User: What is the starting design, and how does it sit on its target?

The target, a bacterial DUF4258 domain-containing protein: MKITFSRHAKRRGKLYKISEEAVKNILERKNLSQGNHEIIEDIEGFKYPLKIVISVEKDIITVITNYPLKKGRKK

The starting design, a 75-residue minibinder: SEEQERRMIERALRDFADMFREELENGNMSIEEMREEFEEFMAELMRRMPNVDPEEIRRLFRRGLEEVIREYEEN

Model: The binder's first two helices lie across a helix and several strands of the target. Binder Phe16 and Phe41 rest against target His8 and Thr65, while binder Asp15, Glu22, Glu23 and Glu37 pair with nearby lysines and arginines. All structures and binding effects here are computed predictions, not measurements.

User: For the first round, does Phe16Gln+Met49Asn in the binder affect binding?

Model: It seems to: predicted binding weakens greatly. Phe16, in helix 1, packs against target His8, Arg12, Thr65 and Tyr67, and loop residue Met49 against target Asn36. The variant has no reliable placement, plausibly because polar amides replace that nonpolar packing.

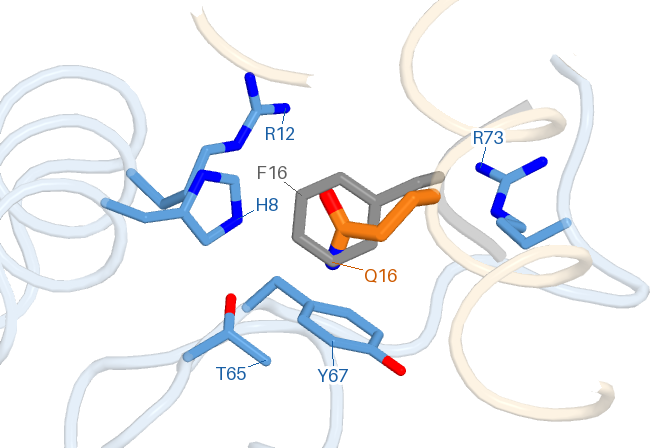
Phe16Gln near target His8, Arg12, Thr65 and Tyr67, with the old side chain gray, the new one orange and target residues blue. In every panel, a dashed line is a polar contact in that particular model; only those that persist from model to model count as bonds in the text.

User: Suppose someone swaps in Asp15Gln+Glu37Asp. Is that an upgrade?

Model: No, a large predicted downgrade. Asp15, in helix 1, forms a salt bridge with target Lys51 and a hydrogen bond with Tyr67. Glu37, in helix 2, engages target His8, Arg11 and Arg12. One substitution removes a charge and the other shortens an acid's reach. The resulting complex is too uncertain to assign blame.

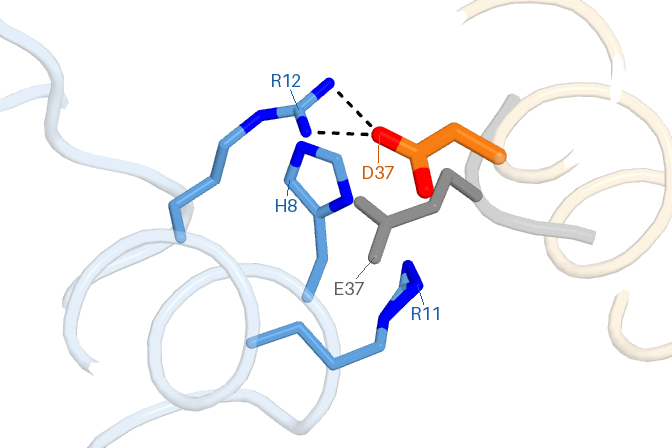
Glu37Asp beside target His8, Arg11 and Arg12.

User: Which way does binding move with Glu5Met+Met19Asn?

Model: Downward, in the model. Both sit in helix 1. Glu5's hydrogen bond to target Asn36 becomes a faint touch, and Met19's packing on target Tyr16 and Tyr67 gives way to a hydrogen bond with the Pro68 backbone. Binder Glu23 also trades target Arg12 and Tyr16 for Lys70. The new contacts apparently fail to repay the losses.

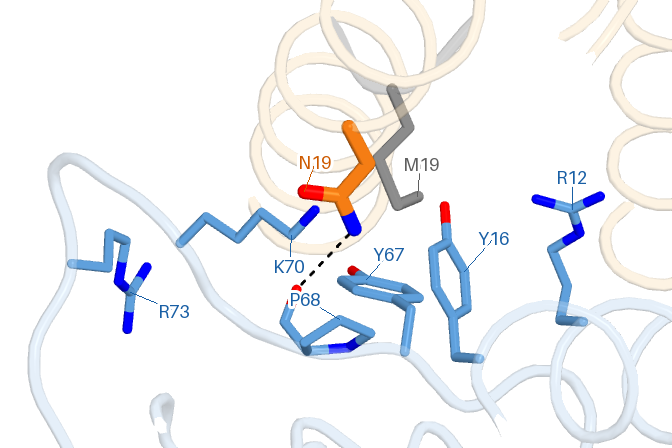
Met19Asn among target Tyr16, Tyr67, Pro68 and Lys70.

User: Phe20Val+Glu23Leu would impair recognition of the target. True?

Model: True, predicted recognition suffers badly. In helix 1, Phe20 leans on target Arg12, while Glu23 pairs with that arginine and hydrogen-bonds to target Tyr16. Valine has less reach and leucine can make neither polar bond, which may explain why no dependable complex emerges.

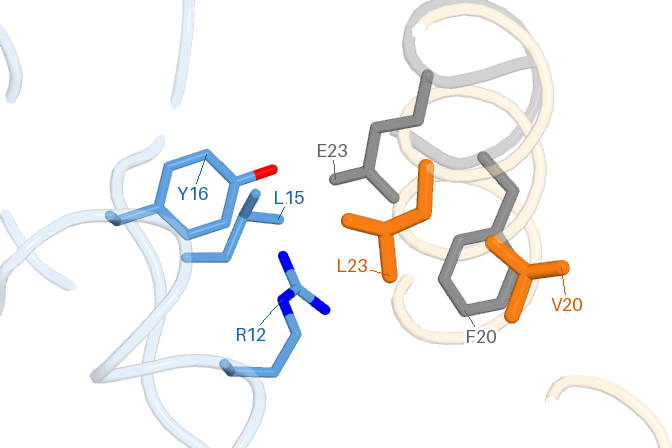
Phe20Val+Glu23Leu near target Arg12, Leu15 and Tyr16.

User: Would replacing the incumbent, still the starting design, with Met29Lys+Phe41Asn improve our hit?

Model: No, a major setback is predicted, with no clear binding position. Loop residue Met29 only grazes target Arg12, but Phe41 in helix 2 covers target His8, Ile64 and Thr65. Losing that ring could be costly, as could putting lysine near an arginine.

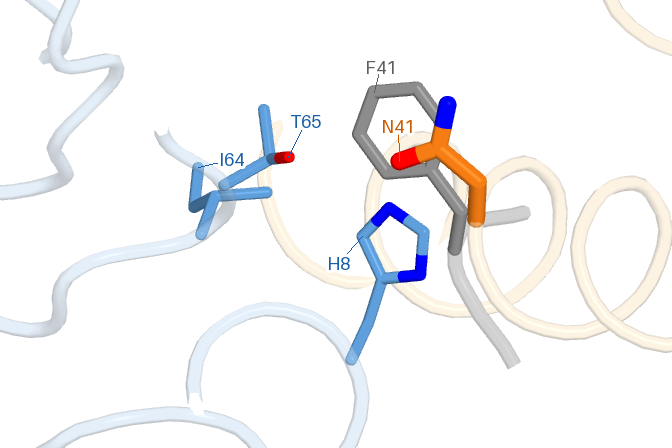
Phe41Asn against target His8, Ile64 and Thr65.

User: Tell me whether Met8Glu+Glu37Arg affects binding.

Model: It appears to: modelled binding falls sharply, and the placement becomes uncertain. Met8, in helix 1, lies on target Asn36, His37 and Glu38, so glutamate there approaches another acid. Arginine at binder position 37 faces target Arg11 and Arg12. Either substitution could cause repulsion.

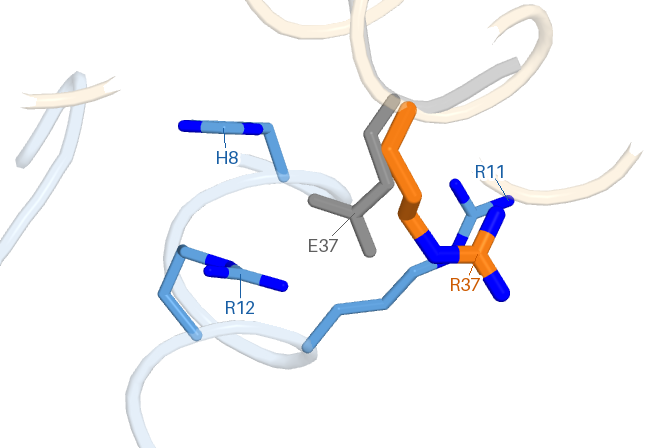
Glu37Arg, overlaid on the earlier design's position, with target His8, Arg11 and Arg12.

User: Would Met8Tyr+Glu37Leu be an upgrade?

Model: No, a steep predicted downgrade, without a trustworthy complex. Leucine cannot keep Glu37's salt bridges to the target arginines or its hydrogen bond to His8. Tyrosine may also be too bulky for Met8's place on the target strand.

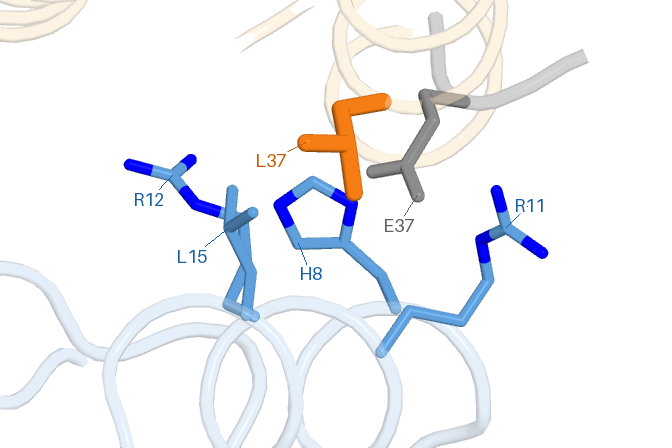
Glu37Leu near target His8, Arg11, Arg12 and Leu15.

User: For Arg11His+Glu23Lys, what is the direction of any change?

Model: Far downward, by prediction. Binder Arg11, in helix 1, pairs with target Glu38, though it sits near the like-charged Lys51. Histidine is shorter and mostly neutral, while lysine at binder position 23 puts positive charge by target Arg12. Both salt bridges are probably forfeited, although the variant's placement is unresolved.

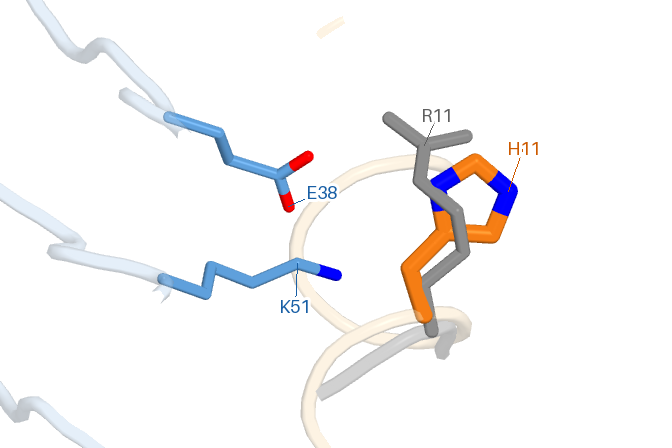
Arg11His beside target Glu38 and Lys51.

User: Is it true that Glu23Leu+Phe41Tyr would impair recognition?

Model: Yes, severely in the model, which finds no convincing arrangement. Leucine again removes the acid facing target Arg12 and Tyr16. Tyrosine keeps Phe41's ring but adds a hydroxyl near target His8, Ile64 and Thr65. Since Glu23Leu appears in another losing pair, this says little about tyrosine alone.

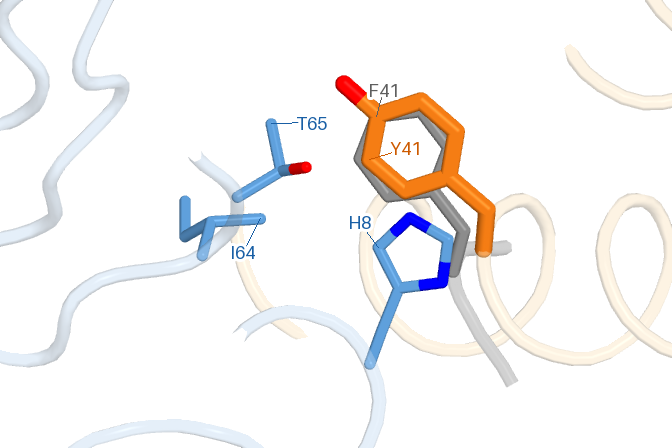
Phe41Tyr by target His8, Ile64 and Thr65.

User: Would Glu5Gln+Met29Ile improve on the incumbent?

Model: Yes, a predicted improvement, and this becomes the incumbent. Gln5 keeps the hydrogen bond to target Asn36, and Ile29 brushes target Arg12 as methionine does. These nearly unchanged contacts don't explain the gain.

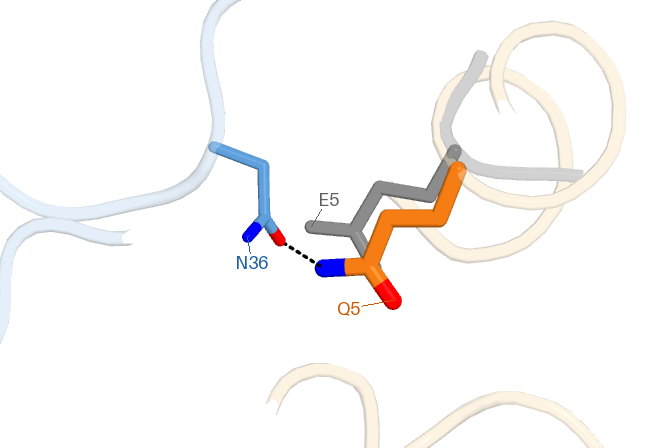
Glu5Gln next to target Asn36.

User: Does Glu23Asn+Glu44Gln affect the new incumbent's binding?

Model: It seems to: expected binding drops steeply, leaving no settled position. Glu23 loses the charge that pairs with target Arg12, and Glu44, which rests on target Ser6 and Ile64 from helix 2, also turns neutral. Every pair removing Glu23 fares badly, suggesting that its charge matters, though none isolates it.

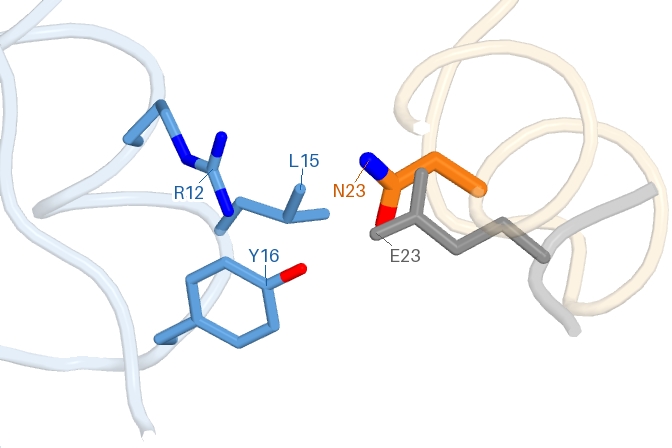
Glu23Asn near target Arg12, Leu15 and Tyr16.

User: Suppose we swap in Gln4Arg+Glu37Asp. Is that an upgrade?

Model: Yes, a predicted upgrade, and both are carried forward. Gln4, in helix 1, has no lasting target contact, whereas Arg4 hydrogen-bonds to the backbone of target Asn36. In the incumbent, Glu37 pairs with target Arg11 and Arg12. Asp37 keeps the Arg12 bridge and hydrogen-bonds to target His8 through both side chain and backbone. Binder Glu23 gains packing on target Leu15, while binder Phe20 leaves Arg12.

Neither substitution earns sole credit. Still, aspartate can be accommodated here, which casts suspicion on Asp15Gln in round two, although the background differs.

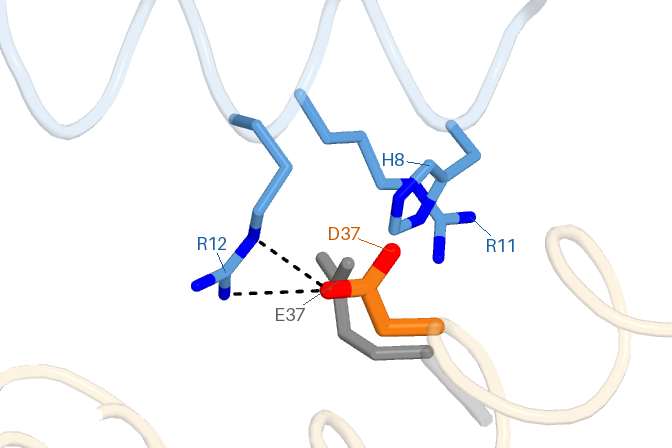
Glu37Asp with target His8, Arg11 and Arg12.

User: Which way does Arg47His move binding?

Model: Downward, according to the prediction. Arg47, in helix 2, only skims target Glu57, and histidine makes no persistent contact. So slight a touch explains little, though the lost positive charge may weaken longer-range attraction to that acid.

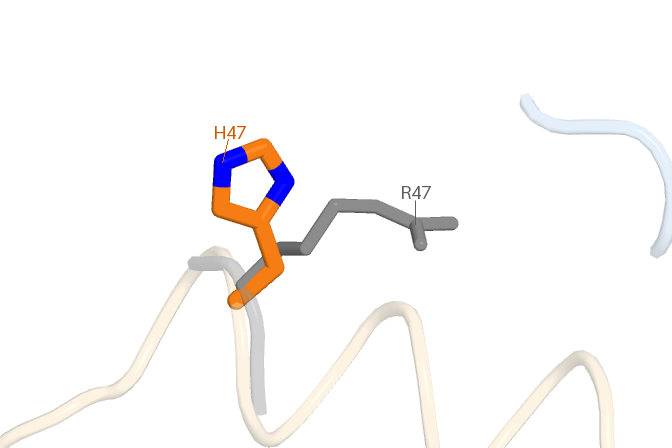
Arg47His, with no target residue close enough to draw.

User: Ala12Val would impair recognition. True?

Model: Not true; predicted recognition improves, and this variant becomes the incumbent. Ala12, in helix 1, lightly touches target Lys51 and Tyr67. Valine extends that light contact to Val53 and Thr65, so its extra methyl groups probably fill spare room over the strands. Binder Asp37 also gains packing on target Arg11. The gain comes even though binder Arg4 and Gln5 lose their hydrogen bonds to target Asn36, and binder Met8 leaves His37.

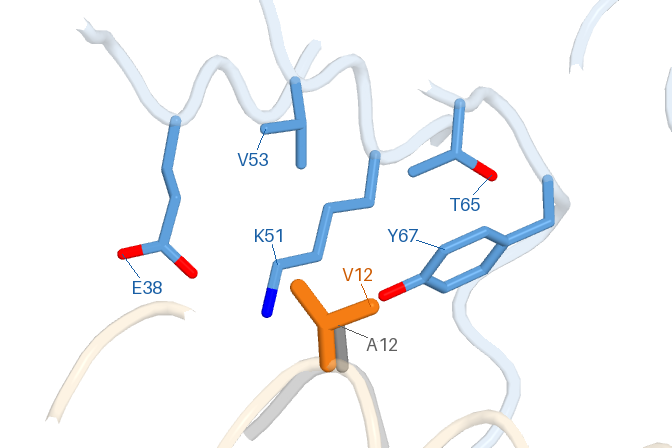
Ala12Val among target Lys51, Val53, Thr65 and Tyr67.

User: Would switching to Val12Asp+Asp15Asn improve our hit?

Model: No, a large computed setback, with no credible placement. Aspartate puts a charge in valine's partly nonpolar niche by target Val53 and Tyr67, while asparagine gives up Asp15's salt bridge to target Lys51. Moving the acid one helical turn apparently cannot replace the original pairing.

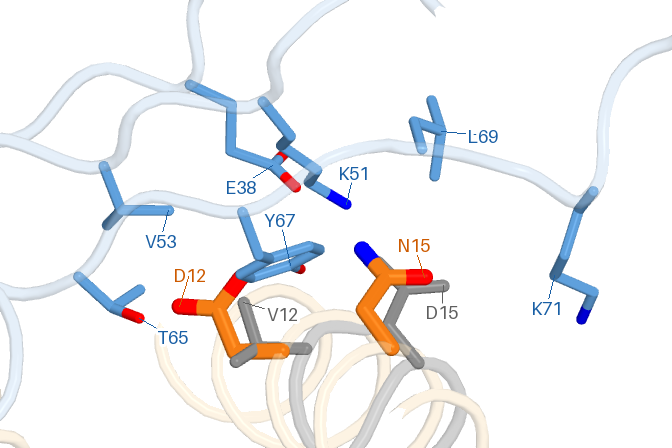
Val12Asp+Asp15Asn, overlaid on the earlier design's position, near target Lys51, Val53, Thr65 and Tyr67.

User: Does Asp37Asn affect binding?

Model: It seems to: predicted binding weakens. Asp37 hydrogen-bonds to target His8, packs on Arg11 and forms a salt bridge with Arg12. Asn37 has only a hydrogen bond to Arg12. Binder Met8 and Glu40 lose packing on target Val53 and His8, respectively. Binder Arg4 regains its hydrogen bond and Val12 settles onto target Tyr67, without making up the difference. Because asparagine nearly matches aspartate in shape, this single substitution points to the charge.

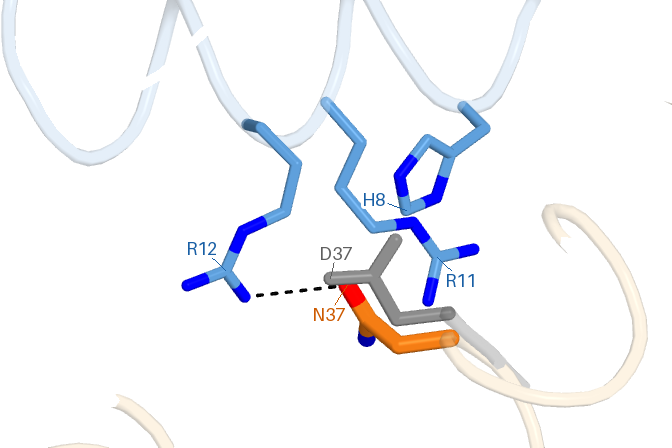
Asp37Asn beside target His8, Arg11 and Arg12.

User: Which design comes out best, and what does this target want?

Model: The best carries Gln4Arg+Glu5Gln+Ala12Val+Met29Ile+Glu37Asp. It is predicted to bind far better than the start, with a confidently modelled interface.

Its sequence: SEERQRRMIERVLRDFADMFREELENGNISIEEMREDFEEFMAELMRRMPNVDPEEIRRLFRRGLEEVIREYEEN

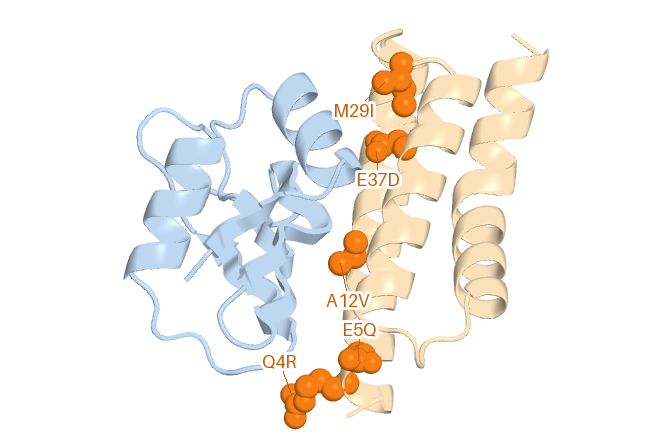
The final complex, with the target pale blue, the binder pale orange and side chains that differ from the start as orange spheres.

The predictions favor a nonpolar center bordered by acids. The center holds binder Phe16 and Phe41 against target His8 and Thr65, with Met8 and Met19 packing on either side and a small hydrophobic residue, preferably valine, at position 12. The favored acids are binder Asp15 facing target Lys51, and Glu23 and Asp37 facing target Arg12. Positive charge appears useful where the target is acidic, with binder Arg11 by Glu38 and binder Arg47 and Arg48 near Glu57.

The predictions discourage polar replacements in the center, neutralizing or reversing those acids, and shortening arginines to histidine. Single substitutions support the preferences at binder positions 12, 37 and 47. The rest are inferred from paired substitutions and modelled contacts.